# A nanobody and its variants against a bacterial cupin protein

The surface covered by this nanobody was made mostly of loops, including the target's C-terminal stretch, together with a few strand residues. It offered aromatic and aliphatic side chains for packing, interspersed with polar groups and backbone available for hydrogen bonding. The target was a quercetin dioxygenase-like cupin family protein from bacteria.

Target sequence: MPDLATALARTHTHETEKTDWGRLVWMVSGKLGNSTTMTLGRCYIEPGMENPRHYHPNCDEILHVLQGTIDHSFDDETVRMNAGDTISIPQGVFHNARNVGTDVAIFVISFSTPDRQVIGEN

Starting binder sequence: EVQLVESGGGLVQPGRSLTLSCAASGFTVSSYAMGWYRQAPGKQRELVAAIHDRGTKYADSVKGRFTISRDNAKNSIYLQMNSLRPEDTALYYCAALIPGFGKDNYWGQGTQVTVSS

The predicted pose of the binder on its target:
Amino acid sequence: MPDLATALARTHTHETEKTDWGRLVWMVSGKLGNSTTMTLGRCYIEPGMENPRHYHPNCDEILHVLQGTIDHSFDDETVRMNAGDTISIPQGVFHNARNVGTDVAIFVISFSTPDRQVIGEN
Amino acid sequence: EVQLVESGGGLVQPGRSLTLSCAASGFTVSSYAMGWYRQAPGKQRELVAAIHDRGTKYADSVKGRFTISRDNAKNSIYLQMNSLRPEDTALYYCAALIPGFGKDNYWGQGTQVTVSS
């Protein structure tokens, strides 16, 4: 069990991963040393951009929209999600998010593993 | 230096079988998720099958016909393709799957499979 100093993730300790479509900000993970069971991050997708379709072979994902509007794919289906909406994505389901708004889309993402893995459709 | 070398492609008649092989060097195949992708002319490359410590996944179009496997002693993965159809015609790629949406995957050069009467 981590002590409080390890458990607390202040904003300056977050790890940012830049992408062609936006960025991922990792707050809790095995790599960061502050969880042995879960990963928590924030995803930013620029207007008109999308992340590649992919699935997670080793975890479920929960995605909660904080800002903006996205079209979220779920295998062969697509659903529009607004701020406040939440989707639970089972292990093995292909998914992605496309920002259909005019401002950056922001969502919280959590995973039932400390070491999230990603397998791309393409 | 990481290398992935595919073999076993060829021209076959519909309904026949092929086995693709992918020999890896520069890393251990058990250390990564591994996959077979294919790209037909004019189409985007697509996942066919993947193998991970927690299981396998197949594209719907190949389920029940194709089987991915891994041989750690030979540092290789395989794709057994049964009941081949003309729509399976494609360049087949072996990949070592690196986290990050495929951006940093290691790819082989591909082996051509052509299913034609």

Residues were numbered sequentially along each chain, without an antibody numbering scheme. All structures and outcomes were computed, and none was confirmed by experiment.

In the starting complex, the binder's framework residues Tyr37, Arg45 and Leu47 formed hydrogen bonds with target Gly120, Asn122 and Glu121, respectively. Of the binder's three recognition loops, CDR1 and CDR3 placed Ala33 and Leu97 against target Ile119, while CDR2 reached target Tyr55, Pro57 and Phe94. Each mutant was built on and compared with the working design, the best sequence up to that point.

Mutant 1. The K57N/P99Y form of the binder was predicted to grip the target less tightly. Binder Lys57, in CDR2, had rested against target Tyr55 and Phe94 and hydrogen-bonded to the backbone of target Gly92, whereas binder Pro99, in CDR3, had only grazed target Val118. The mutant could not be placed reliably on the target. Asparagine may have been too short to replace the lysine, but the effects of the two edits could not be separated. Neither was kept.

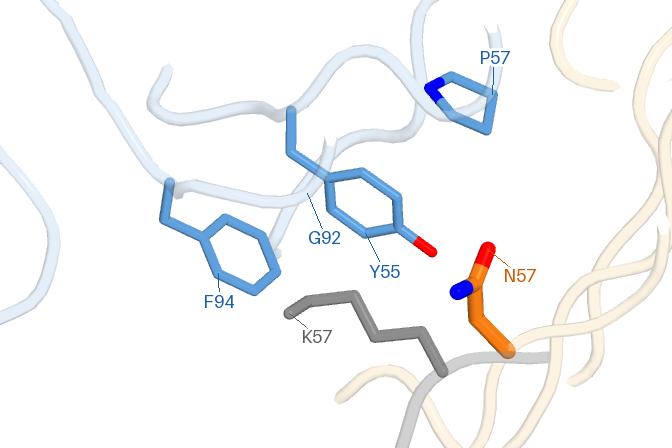
Binder edit K57N, with the old side chain in gray, the new one in orange, and target Tyr55, Pro57, Gly92 and Phe94 in blue. The close-ups each come from a single predicted structure, whose polar contacts are dashed; the text follows the consensus of the predictions, so the two can differ.

Mutant 2. The edit L97F was made in CDR3, and the computed outcome for binding was an improvement. Like the leucine, binder Phe97 packed against target Ile119, and its broader ring plausibly covered that nonpolar side chain better. Elsewhere, binder His52 moved its hydrogen bond from target Gln117 to Tyr55, binder Arg54 gained one to target Gln91, and binder Phe101 lost contact with target Val118. L97F entered the working design.

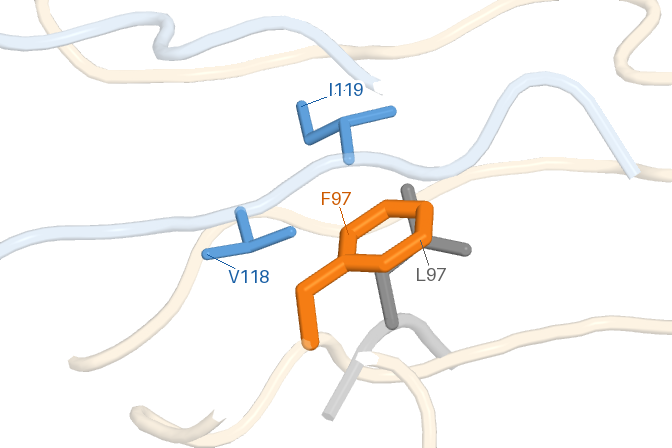
Binder edit L97F beside target Val118 and Ile119.

Mutant 3. For the A50K/F101M variant, the predicted affinity declined sharply. In the working design, binder Ala50 in CDR2 touched target Ile119, and binder Phe101 in CDR3 lay against target Glu17. No dependable bound structure emerged for the mutant. A long, charged lysine would probably sit poorly against an isoleucine, although the loss of the aromatic ring could also have contributed. Both edits were discarded.

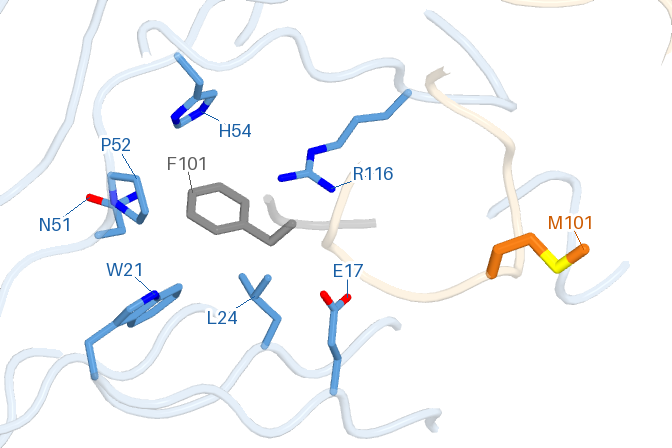
Binder edit F101M, overlaid on the working design's pose near target Glu17, Trp21 and Leu24.

Mutant 4. A33G/F101T came out far behind the working design in modelled binding. Glycine removed the methyl group with which binder Ala33 had met target Ile119, and threonine put a small polar side chain in place of the ring next to target Glu17. Either edit could have reduced packing, but the mutant's position on the target was uncertain and neither could be singled out. The working design was unchanged.

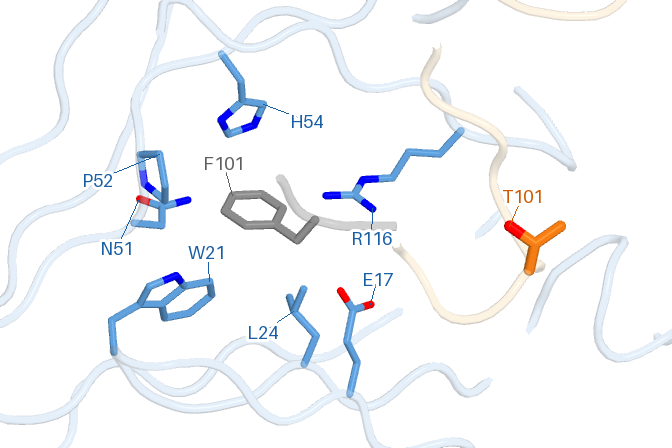
Binder edit F101T, overlaid on the working design's pose near target Glu17, Pro52 and His54.

Mutant 5. The H52M form was predicted to hold the target much less tightly. Binder His52, in CDR2, had combined a hydrogen bond to target Tyr55 with packing on target Pro57. Methionine offered a flexible nonpolar chain but little capacity for hydrogen bonding, which may explain the decline. No trustworthy pose was available to check this, and the histidine stayed.

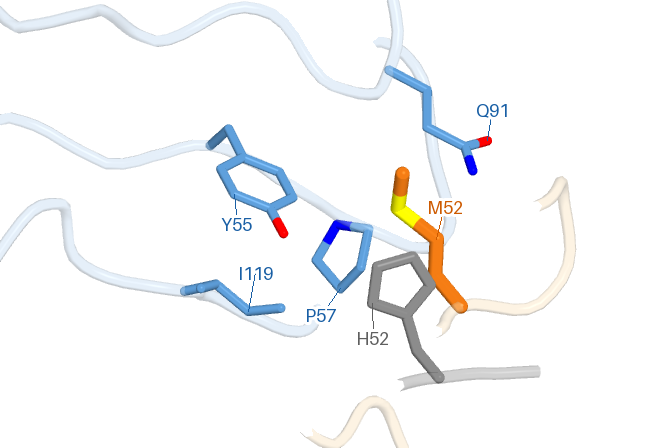
Binder edit H52M among target Tyr55, Pro57, Gln91 and Ile119.

Mutant 6. The binder received A50V, and the result was a decline in predicted binding. Binder Val50 still touched target Ile119, and contacts appeared between binder Ala33 and target Pro57 and between binder Pro99 and target Arg116 and Gln117. However, the hydrogen bond from binder His52 to target Tyr55 disappeared. The branched side chain may have nudged the interface out of its favored fit, so that added contacts brought no net benefit. Alanine was retained.

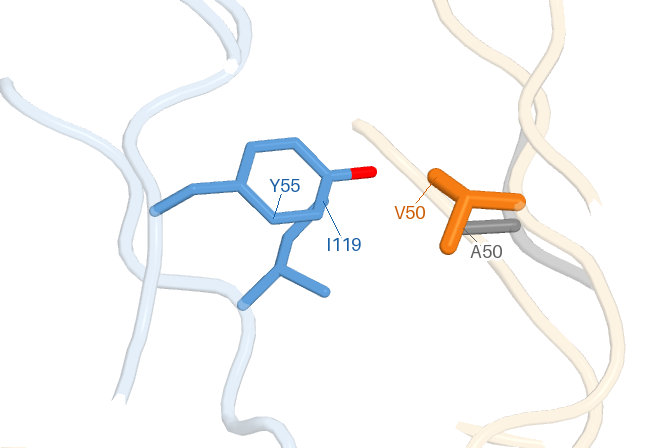
Binder edit A50V next to target Tyr55 and Ile119.

Mutant 7. For the H52L variant, the computed affinity fell steeply. The complex could not be modelled with confidence, but a leucine side chain had no means of reproducing the histidine's hydrogen bond to target Tyr55. Together with H52M, this suggested that nonpolar bulk beside target Pro57 was a poor substitute for a flat, polar ring. The edit was dropped.

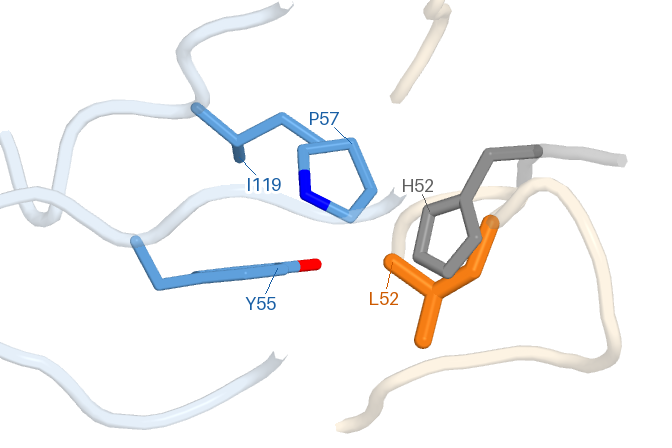
Binder edit H52L, overlaid on the working design's pose with target Tyr55, Pro57 and Ile119.

Mutant 8. A33P/K57L finished well behind the working design in predicted binding. Proline constrained the CDR1 backbone where binder Ala33 had touched target Ile119, and leucine removed the amino group with which binder Lys57 could bond to the backbone of target Gly92. With two edits and no reliable pose, this mutant alone did not reveal the cost of each. Neither was carried forward.

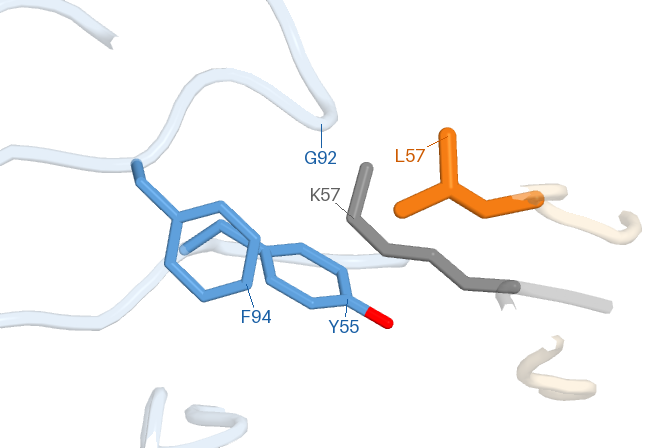
Binder edit K57L near target Tyr55, Gly92 and Phe94.

Mutant 9. The A50F form was expected to grip the target far less tightly. A phenyl ring now had to be accommodated where the binder's alanine had met target Ile119, and no convincing bound arrangement was found. Since valine had caused a smaller decline, the likely explanation was a shortage of room. Ala50 remained in the binder.

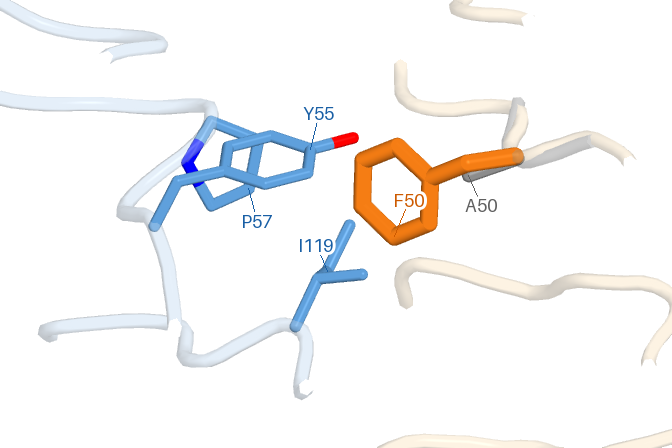
Binder edit A50F, overlaid on the working design's pose with target Tyr55, Pro57 and Ile119.

Mutant 10. K57L was made on its own, and the outcome was a large decline in computed binding. The new contacts were unresolved, but the old ones suggested a reason. Lysine could lay its hydrocarbon stem along target Tyr55 and Phe94 and still reach the backbone of target Gly92 with its polar tip. Leucine lacked that tip, and the asparagine tried earlier lacked the stem. The lysine was kept.

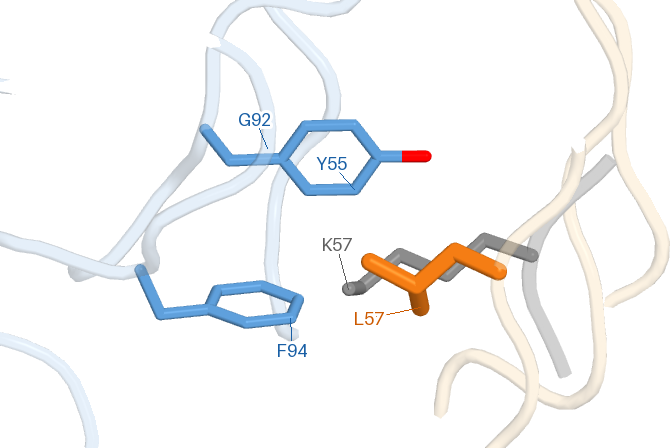
Binder edit K57L with target Gly92 and the rings of target Tyr55 and Phe94.

Mutant 11. For the A50Y/F101G variant, the modelled affinity dropped markedly. Tyrosine brought another large ring to the position facing target Ile119, while glycine deleted the side chain that had rested on target Glu17. The binder's placement was again doubtful. Because every edit of binder Phe101 so far had accompanied an edit at an alanine touching target Ile119, the value of that phenylalanine remained unclear. Both edits were set aside.

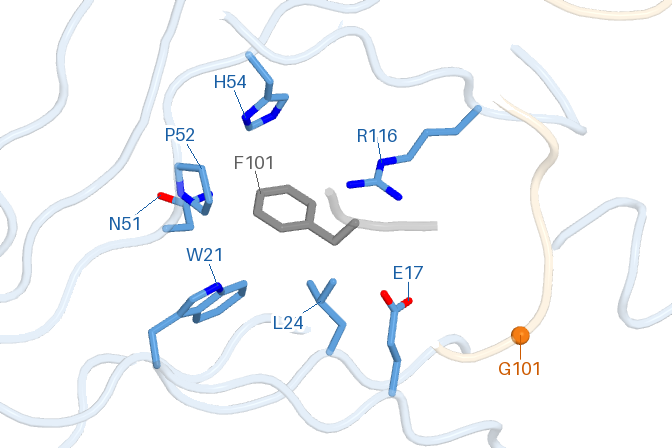
Binder edit F101G, overlaid on the working design's pose near target Glu17, Trp21 and Arg116.

Mutant 12. I98G came out ahead of the working design in predicted binding. Binder Ile98, in CDR3, had made no consistent contact with the target, and Gly98 merely brushed target Val118. The main gains lay further along the loop, where the backbone of binder Pro99 formed a hydrogen bond to target Arg116 and binder Phe101 regained its contact with target Val118. The edit therefore seemed to act indirectly, by letting CDR3 settle differently. It joined L97F in the working design.

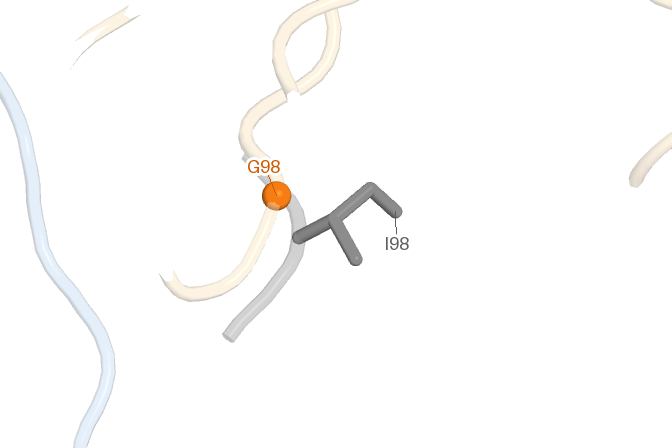
Binder edit I98G, with no target residue near enough to be drawn.

Mutant 13. The K57L form of this updated design was predicted to bind much less tightly. Binder Lys57 had kept the same contacts with target Tyr55, Gly92 and Phe94, and its replacement once more left the complex poorly defined. The change in CDR3 had apparently not relieved the dependence on this CDR2 residue, and the edit was rejected.

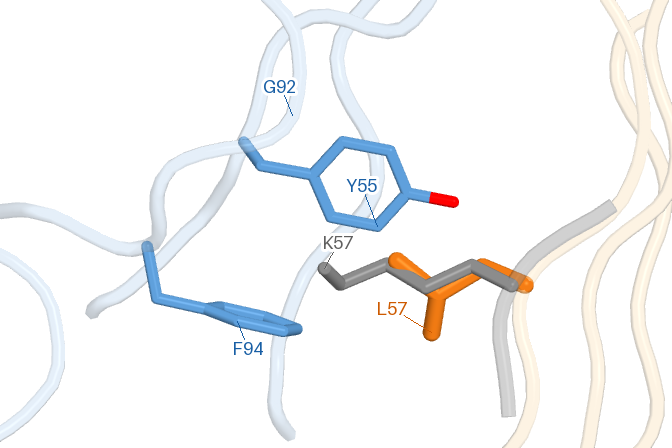
Binder edit K57L alongside target Tyr55, Gly92 and Phe94.

Mutant 14. The edit G102T was introduced in CDR3, with essentially no change in computed binding. Binder Gly102 had no persistent partner on the target, and Thr102 made only glancing contact with target Asn122. The position evidently tolerated a side chain, but this one added little and was not adopted.

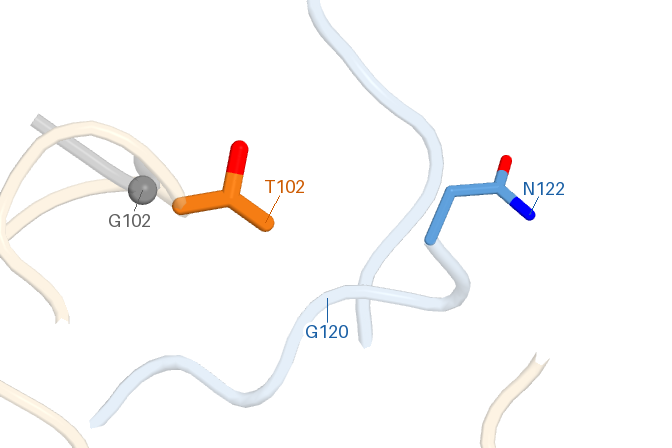
Binder edit G102T near target Gly120 and Asn122.

Mutant 15. For the G98V/G102M variant, the predicted affinity improved. Binder Val98 lightly touched target Arg116 and Gln117 instead of Val118. Binder Met102, unlike the glycine before it, packed against target Val118 and made a backbone hydrogen bond to target Glu17. Binder Ala33 gained packing on target Pro57 and a backbone hydrogen bond to target Gln117, and binder His52 now also packed against target Tyr55. In exchange, binder Arg54 lost its packing on target Asn58 and its hydrogen bond to target Gln91, and binder Pro99 lost its bond to target Arg116. Methionine's long nonpolar chain plausibly suited the target valine, but neither edit was tested alone, so the pair shared the credit. Both entered the working design.

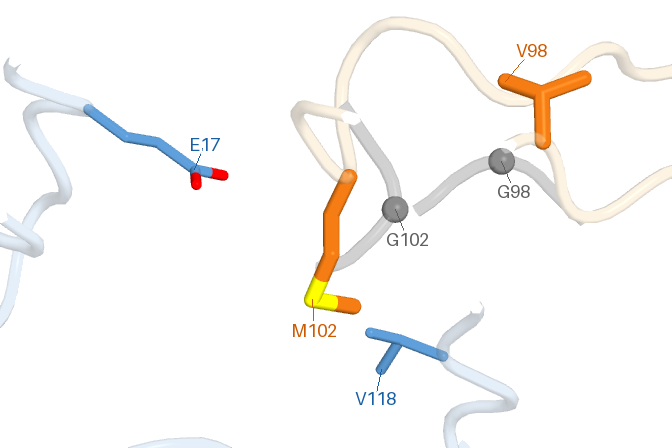
Binder edits G98V/G102M near target Glu17 and Val118, with the earlier binder overlaid on the mutant's pose.

Mutant 16. F97Y fell far behind the working design in modelled binding. Binder Phe97 had packed on target Ile119, whereas Tyr97 lay against target Gln117 and Val118. Binder His52 lost both its hydrogen bond and its packing with target Tyr55, and binder Leu47 lost its packing on target Glu121, although binder Arg54 recovered its bond to target Gln91. The added hydroxyl probably fitted poorly at this nonpolar contact, displacing the ring and disturbing the wider interface. Phenylalanine was retained.

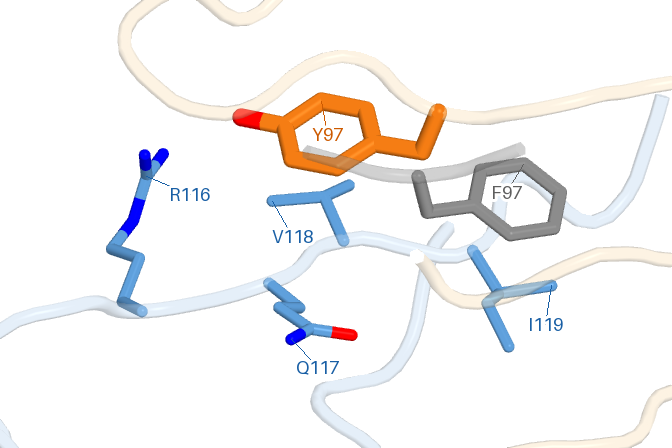
Binder edit F97Y beside target Arg116, Gln117, Val118 and Ile119.

The best design in the series was mutant 15, which differed from the start by L97F/I98V/G102M. Its predicted binding was far better than that of the starting binder, and its interface was modelled with confidence.

Final binder sequence: EVQLVESGGGLVQPGRSLTLSCAASGFTVSSYAMGWYRQAPGKQRELVAAIHDRGTKYADSVKGRFTISRDNAKNSIYLQMNSLRPEDTALYYCAAFVPGFMKDNYWGQGTQVTVSS

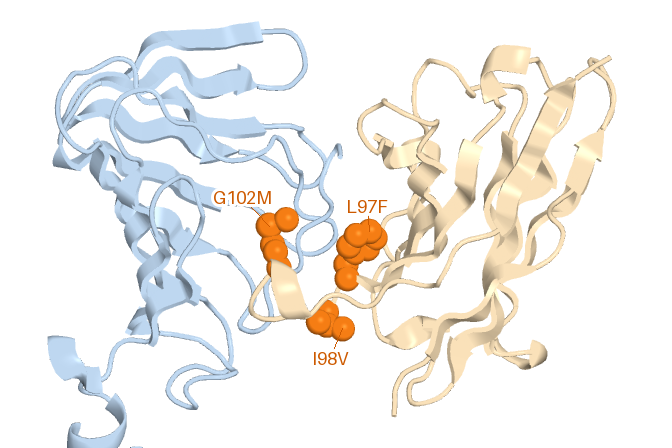
The whole final complex, with the target in pale blue, the binder in pale orange and the side chains of L97F/I98V/G102M as orange spheres.

Overall, the predictions favored a close nonpolar fit around target Ile119, supplied by binder Ala33, Leu47, Ala50 and Phe97, with framework hydrogen bonds holding target Gly120 to Asn122. Around target Tyr55, they favored side chains able both to pack and to hydrogen-bond: histidine at binder position 52 and lysine at 57. CDR3 offered room for adjustment, and the best combination tested there paired binder Val98 with a Met102 that reached target Val118.

The binder changes to avoid, by the same predictions, were side chains larger than alanine at position 50, nonpolar replacements at 52, leucine at 57 and tyrosine at 97. Binder Ala33, Pro99 and Phe101 were edited only in pairs that fared worse, so keeping them was the cautious choice, although their individual requirements remained unsettled.